Designing a minibinder for a cyclic nucleotide-binding domain

A loop tryptophan was the most distinctive residue of this binding site. Around it lay a proline, a lysine and strands bearing leucines, threonines and a tyrosine. The target was a cyclic nucleotide-binding domain-containing protein from Actinomycetes, possibly just one domain of it, and the binder had 91 residues.

Target sequence: MAEILDSLDPQDAKRVLAAGTRLTLPQGWSPIGEGTPADKAYLILEGEVSVRRHGEEVARLGAGNVVGESAIVNHTLRSASVVSLTPLKVVHFTSEQLERLADDVPAFGEALRSAAAERIEG

Starting binder: GLSFEENAEKHLKERGMDKMFEHAKEFGRENPGLADAYADELNDASDEQALMLLQYIVAVYVSEKEIEELLDAGQVTEAEAERMKREARQR

Backbone model:
Amino acid sequence: MAEILDSLDPQDAKRVLAAGTRLTLPQGWSPIGEGTPADKAYLILEGEVSVRRHGEEVARLGAGNVVGESAIVNHTLRSASVVSLTPLKVVHFTSEQLERLADDVPAFGEALRSAAAERIEG
Amino acid sequence: GLSFEENAEKHLKERGMDKMFEHAKEFGRENPGLADAYADELNDASDEQALMLLQYIVAVYVSEKEIEELLDAGQVTEAEAERMKREARQR
Repeated sequence: MAEILDSLDPQDAKRVLAAGTRLTLPQGWSPIGEGTPADKAYLILEGEVSVRRHGEEVARLGAGNVVGESAIVNHTLRSASVVSLTPLKVVHFTSEQLERLADDVPAFGEALRSAAAERIEG
Repeated sequence: GLSFEENAEKHLKERGMDKMFEHAKEFGRENPGLADAYADELNDASDEQALMLLQYIVAVYVSEKEIEELLDAGQVTEAEAERMKREARQR
């Protein structure tokens, strides 16, 4: 499992964690819907999500992973839905925050593009 | 899209949930960045889901305020207060 946060040195990880807004979300919340416009992404700090395509679960992701980034990086509609399996603690990024962060922290930008490339084949 | 307060007005005040609406306004004034992030969630939600999220946000906010009062009164330690806040967020 590729965990973007683990790929960063501590200083870069601190900048990523500071760039967005930490919020909690209840279990069963669907922060990202397949076929919707890309306007936000989430870094998971605690909890687990189900990634679903065409009604089928294709992955489960936990802490250290980013969701919602692929559609933003590729300027496409969402290719999957994301549903919380547990209560979540996340960092919420607007698309503007994510784009600025990718420029300001090149290692994070590279990690996002690598993660997005892996998911396009699905 | 609507602001956090506009969402609270639409989903709480217009339903006559006046006390909860006042708490939502307090939350938003004290936490403007967080309120903006939650507004983004609320704007993507159905009316039913938006109400549920607002109830969740207010419940957590009220719980955390009560915990802070206990901490300020010396009735719990900082470690106990943080554990209690974590538990409130896990509901």

A script chose the mutations, making each candidate from the best design so far, which I call the working design. Every structure and binding outcome here came from prediction, and none was measured.

At the start, the binder's third helix lay across the target's strands, its fourth met target Pro26 and Trp29, and its sixth reached target Thr24 and Glu46.

The first candidate, A37Q+E41D, was expected to weaken the complex greatly. In the third helix, Ala37 had rested against target Thr21 and His92, while Glu41 had hydrogen-bonded to target Trp29 and Tyr42 and formed a salt bridge with Lys40. No reliable pose emerged. Glutamine may have crowded its spot, or the shorter aspartate may have fallen out of reach.

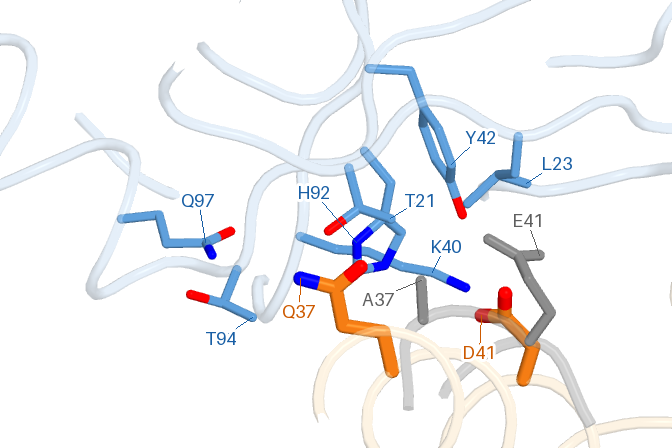
A37Q+E41D near target Thr21, Lys40, Tyr42 and His92, with old side chains gray, new ones orange and target residues blue. In every panel, a dashed line is a polar contact in that particular model; the discussion ignores those that don't recur across predictions.

For L34E+Y56H, the prediction was much weaker binding. Binder Leu34 had covered target Thr21 and Leu23, and Tyr56, in the fourth helix, had lain along target Thr24, Leu25 and Pro26, hydrogen-bonding to the threonine. Both mutations reduced nonpolar surface, but the binder's placement became too uncertain to show what mattered.

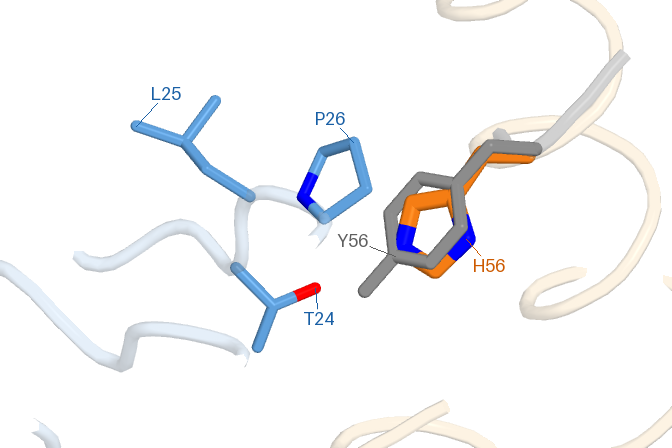
Y56H beside target Thr24, Leu25 and Pro26.

Q49I+L53V brought a large loss of predicted affinity. Both original residues had leaned on target Trp29 from the fourth helix, and Leu53 had also touched target Pro26. The new contacts could not be established. Isoleucine and valine branch close to the backbone, which may have suited the helix or its packing poorly.

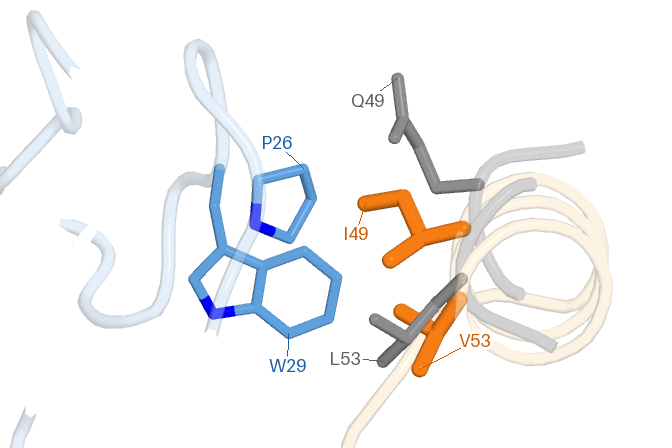
Q49I+L53V beside target Pro26 and Trp29.

The E41R+R89Q candidate was predicted to bind far less tightly than the working design, and had no dependable pose. Arginine put a positive charge where Glu41 had paired with target Lys40, so repulsion was plausible. Losing Arg89, which had touched target Thr24 from the sixth helix, could also have contributed.

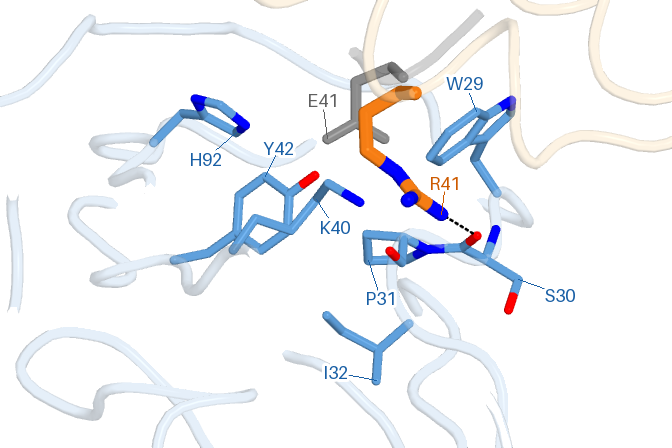
E41R among target Trp29, Lys40, Tyr42 and His92.

Y56L+Q90Y was expected to destabilize the complex severely. Leucine lacked the ring and hydroxyl that binder Tyr56 had presented near target Thr24, while Gln90 had only grazed target Glu46 and Pro87. I suspected position 56, though there was no trustworthy structure to check.

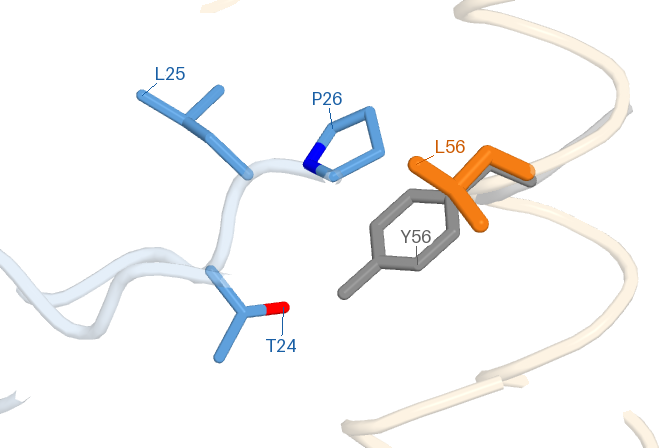
Y56L next to target Thr24, Leu25 and Pro26.

With Y38W+R86M, computed binding fell sharply and the binder could not be placed reliably. Its Tyr38 had rested on target Leu23 and hydrogen-bonded to the Thr24 backbone, and its Arg86 had paired with target Glu46. Tryptophan may have been too bulky, and methionine could not form a salt bridge.

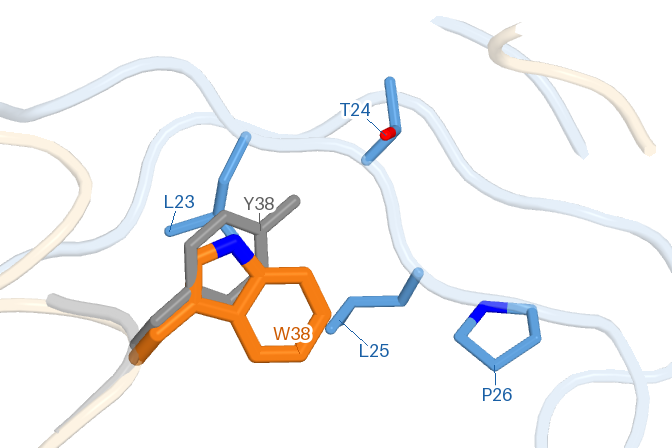
Y38W alongside target Leu23, Thr24, Leu25 and Pro26.

E41Q+Y56V gave a steep drop in predicted affinity, with no clear bound arrangement. Glutamine removed the charge facing target Lys40, and valine was probably too short to span target Thr24 through Pro26 as tyrosine had. The starting sequence remained the working design.

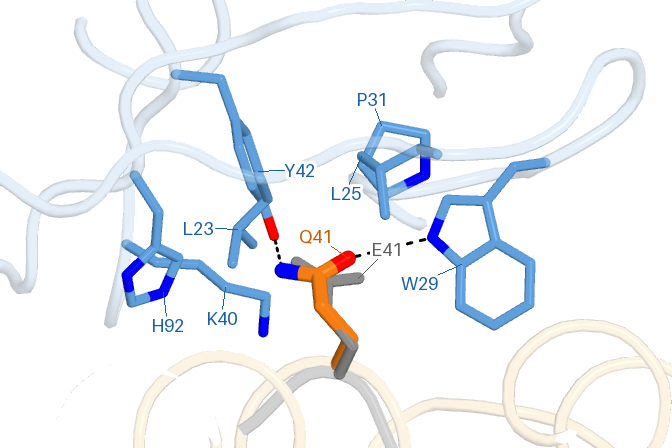
E41Q near target Trp29, Lys40 and Tyr42.

The Y56H+E87W candidate was predicted to bind far more tightly, and became the working design. His56 kept the tyrosine's contacts and added a hydrogen bond to the backbone of target Thr24. In the sixth helix, Trp87 settled against target Pro26, whereas Glu87 had made no lasting contact. Aromatic faces often pair well with proline rings.

Binder Tyr38 also gained a hydrogen bond to target Thr24, while Asp40 lost its bonds to target Lys40 and His92 and its close approach to the like-charged Asp39. Histidine had fared badly alongside L34E, so the tryptophan may have been important, although neither mutation was tested alone.

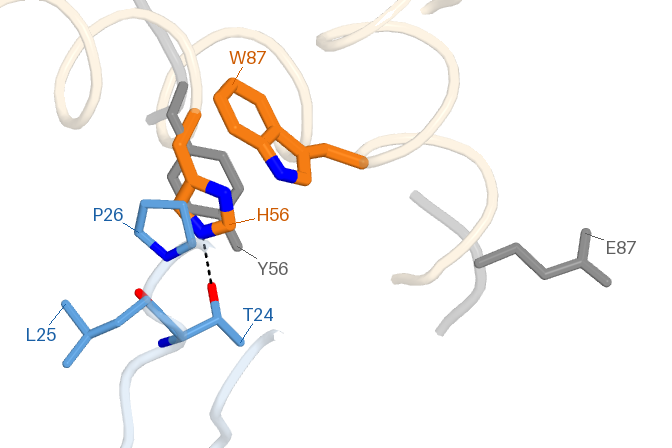
Y56H+E87W around target Thr24, Leu25 and Pro26.

Y38L+E41Y was expected to weaken this complex greatly, and yielded no convincing pose. Leucine could not reproduce the hydrogen bonds from Tyr38 to target Thr24. Tyrosine at 41 gave up the salt bridge to target Lys40 and may have been too large beside Trp29 and Tyr42.

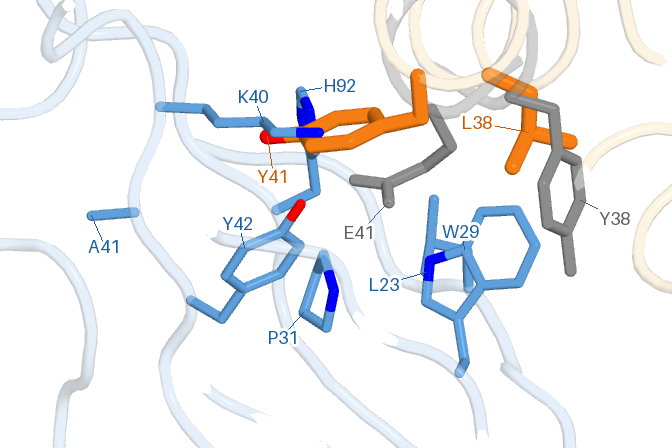
Y38L+E41Y near target Leu23, Trp29, Lys40 and Tyr42.

For L34E+E41V, the prediction was stronger binding, and both mutations joined the working design. Glu34 touched target Leu23 as leucine had. Val41 traded glutamate's hydrogen bonds and salt bridge for nonpolar contact with target Trp29 and Tyr42. That could have spared the cost of burying a charge, but the contacts did not reveal which mutation helped.

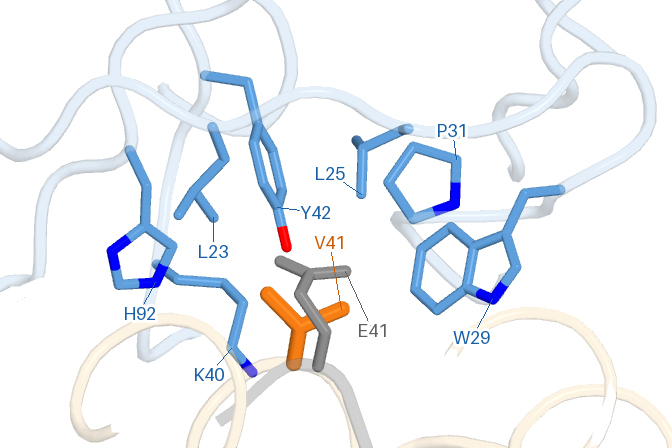
E41V among target Leu25, Trp29, Lys40 and Tyr42.

R29K+V41E left predicted affinity about level and was not kept. Binder position 29, in the second helix, had no stable target contact either way. Glu41 recovered its bonds to target Trp29, Tyr42 and Lys40, while binder Glu34 picked up target Thr21 and Met52 left target Pro26. The tie suggested that the preceding gain owed more to L34E than to valine.

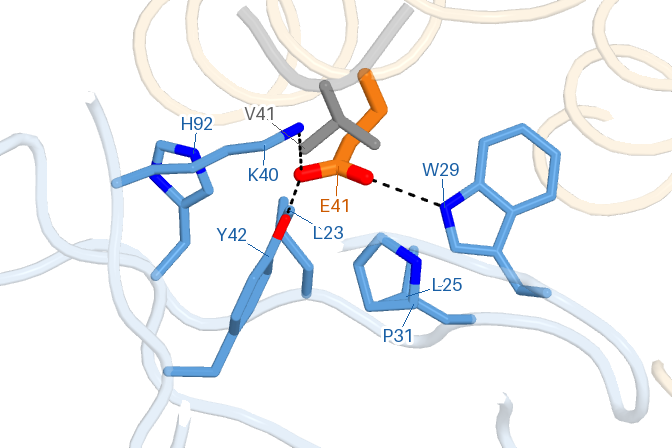
V41E near target Trp29, Lys40 and Tyr42.

The M20L+V41E candidate was predicted to bind about as well as the working design, which stayed in place. Binder residue 20 lay outside the interface. Glutamate's polar bonds to target Trp29, Tyr42 and Lys40 again seemed a fair exchange for valine's packing.

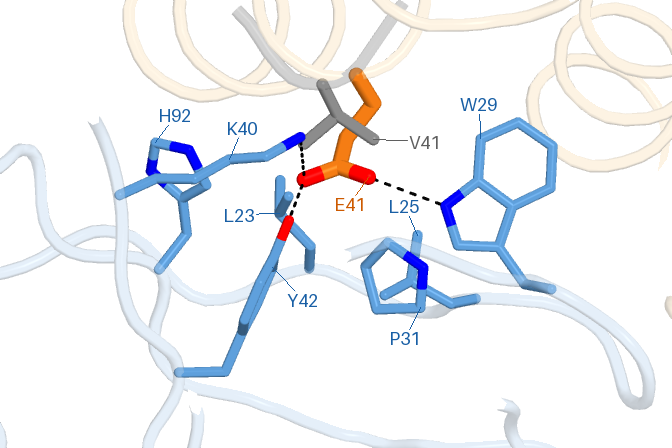
V41E with target Leu25, Trp29, Lys40 and Tyr42.

V41E+A73D was expected to leave the complex about as stable, and was set aside. Position 73, in the fifth helix, never engaged the target. Glu41 made its polar bonds and lay against both target Trp29 and Tyr42, while binder Leu53 replaced Met52 against target Pro26, with no apparent net benefit.

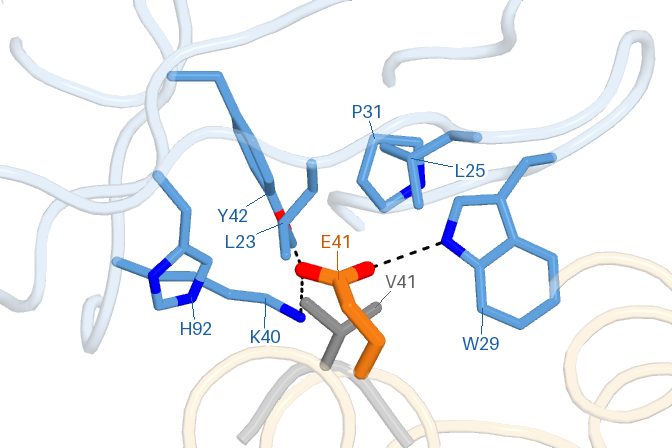
V41E beside target Trp29, Pro31, Lys40 and Tyr42.

With L53E+W87Y, computed binding was much weaker. Leu53 had rested on target Trp29, but Glu53 met target Leu25 instead, putting a charge by a greasy side chain. Tyr87 still touched target Pro26. Binder His56 lost its hydrogen bond to the target's Thr24 backbone, and Glu34 lost contact with target Leu23. Position 53 looked the likelier cause, though the smaller ring at 87 may have contributed.

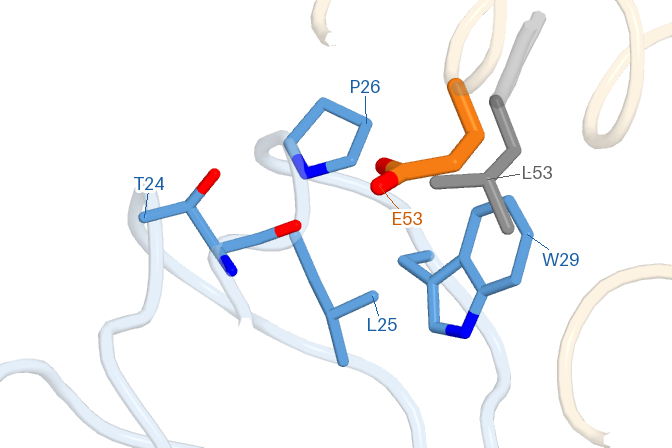
L53E near target Leu25, Pro26 and Trp29.

D40E+V41S produced a loss of predicted affinity. In the working design, Asp40 touched target Lys40 and once more hydrogen-bonded to His92, whereas Glu40 merely rested on that histidine. Ser41 still touched target Trp29 but swapped packing against Tyr42 for a hydrogen bond. Either the lost bond at 40 or serine's smaller surface could have been responsible.

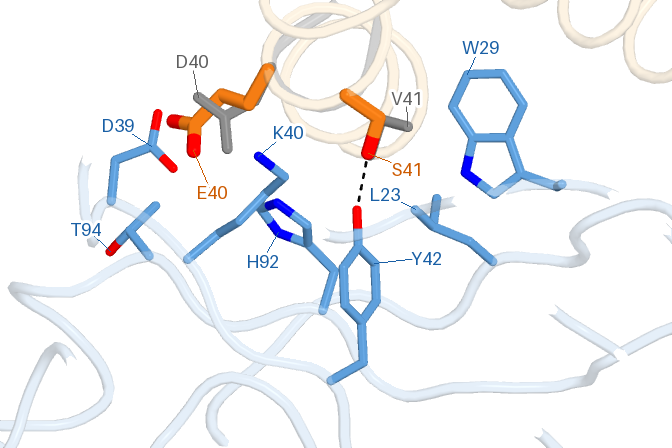
D40E+V41S near target Trp29, Lys40, Tyr42 and His92.

The L51A+K65S candidate was predicted to bind about as tightly as the working design and was not adopted. These positions, in the fourth and fifth helices, had no persistent target contact before or after, which probably explained why smaller side chains were tolerated.

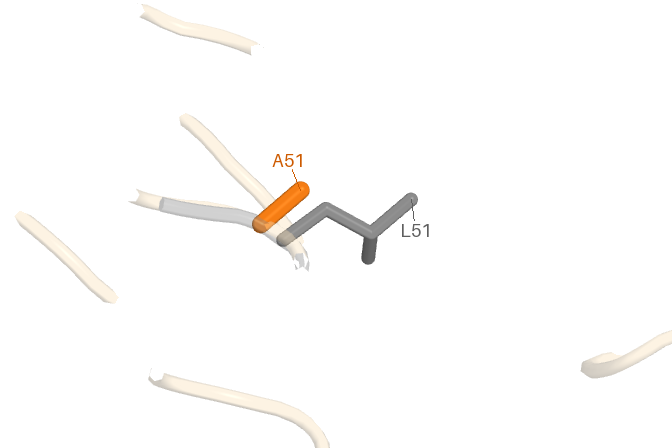
L51A in the binder, with no target residue close enough to show.

M20L+F27Y was expected to make little difference to the complex, and was not carried forward. Both were conservative mutations in the second helix, where neither the old nor the new side chains held on to the target.

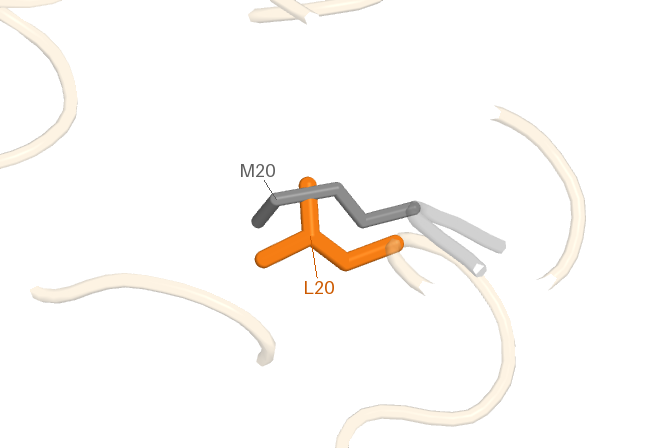
M20L in the binder, with no target residue near enough to draw.

For V41E+E48D, the prediction was essentially unchanged binding, so the working design stood. Binder position 48 stayed out of the interface, and Leu53 gained contact with target Pro26. Glu41 kept valine's aromatic neighbors, hydrogen-bonded to both and paired with target Lys40, again without evident advantage.

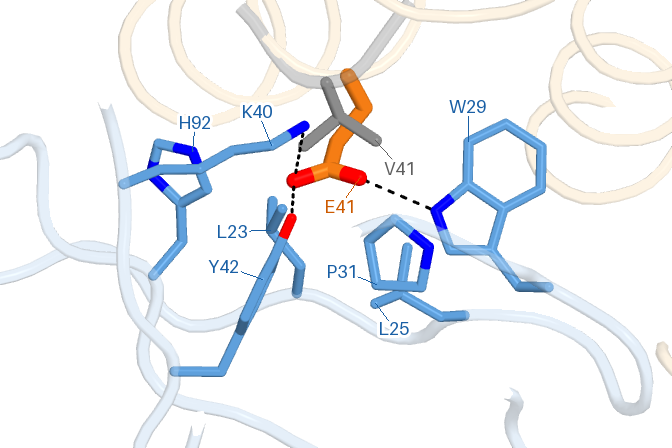
V41E among target Trp29, Lys40, Tyr42 and His92.

The best design overall carried L34E+E41V+Y56H+E87W. Its interface was modelled with confidence, and it was predicted to bind far better than the start.

Final binder: GLSFEENAEKHLKERGMDKMFEHAKEFGRENPGEADAYADVLNDASDEQALMLLQHIVAVYVSEKEIEELLDAGQVTEAEAERMKRWARQR

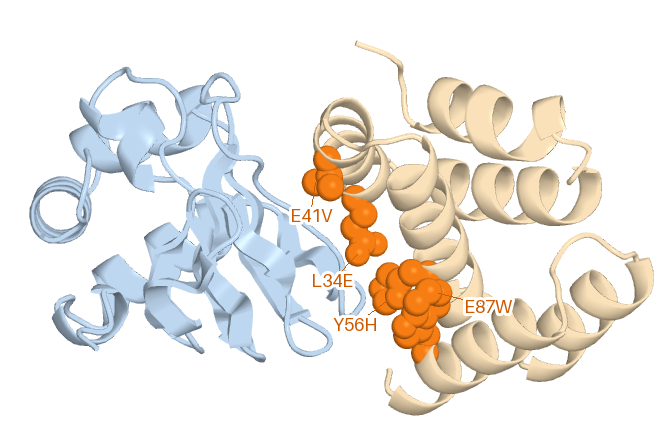
The final complex, with the target pale blue, the binder pale orange and side chains that differ from the start as orange spheres.

The predictions favored a binder that hydrogen-bonded to target Thr24 and covered the nearby Pro26 and Trp29. Binder Tyr38 and His56 supplied rings with polar groups for the threonine and its backbone, Trp87 offered a broad aromatic face to the proline, and Met52 and Leu53 gave the tryptophan nonpolar partners, alongside Ala45 and Gln49. Along the third helix, the favored design had glutamate at 34, a small alanine at 37, aspartate at 40 near target His92 and aspartate at 44 paired with target Lys40. Position 41 accepted either valine for packing or glutamate for polar bonds.

The things to avoid were less certain, because mutations came in pairs. The predictions went against candidates that replaced binder Tyr38, put leucine or valine at 56, shortened or charged Leu53, or placed aspartate, glutamine, arginine, tyrosine or serine at 41. Context counted too: Glu34 and His56 were favored only in designs that also carried Trp87.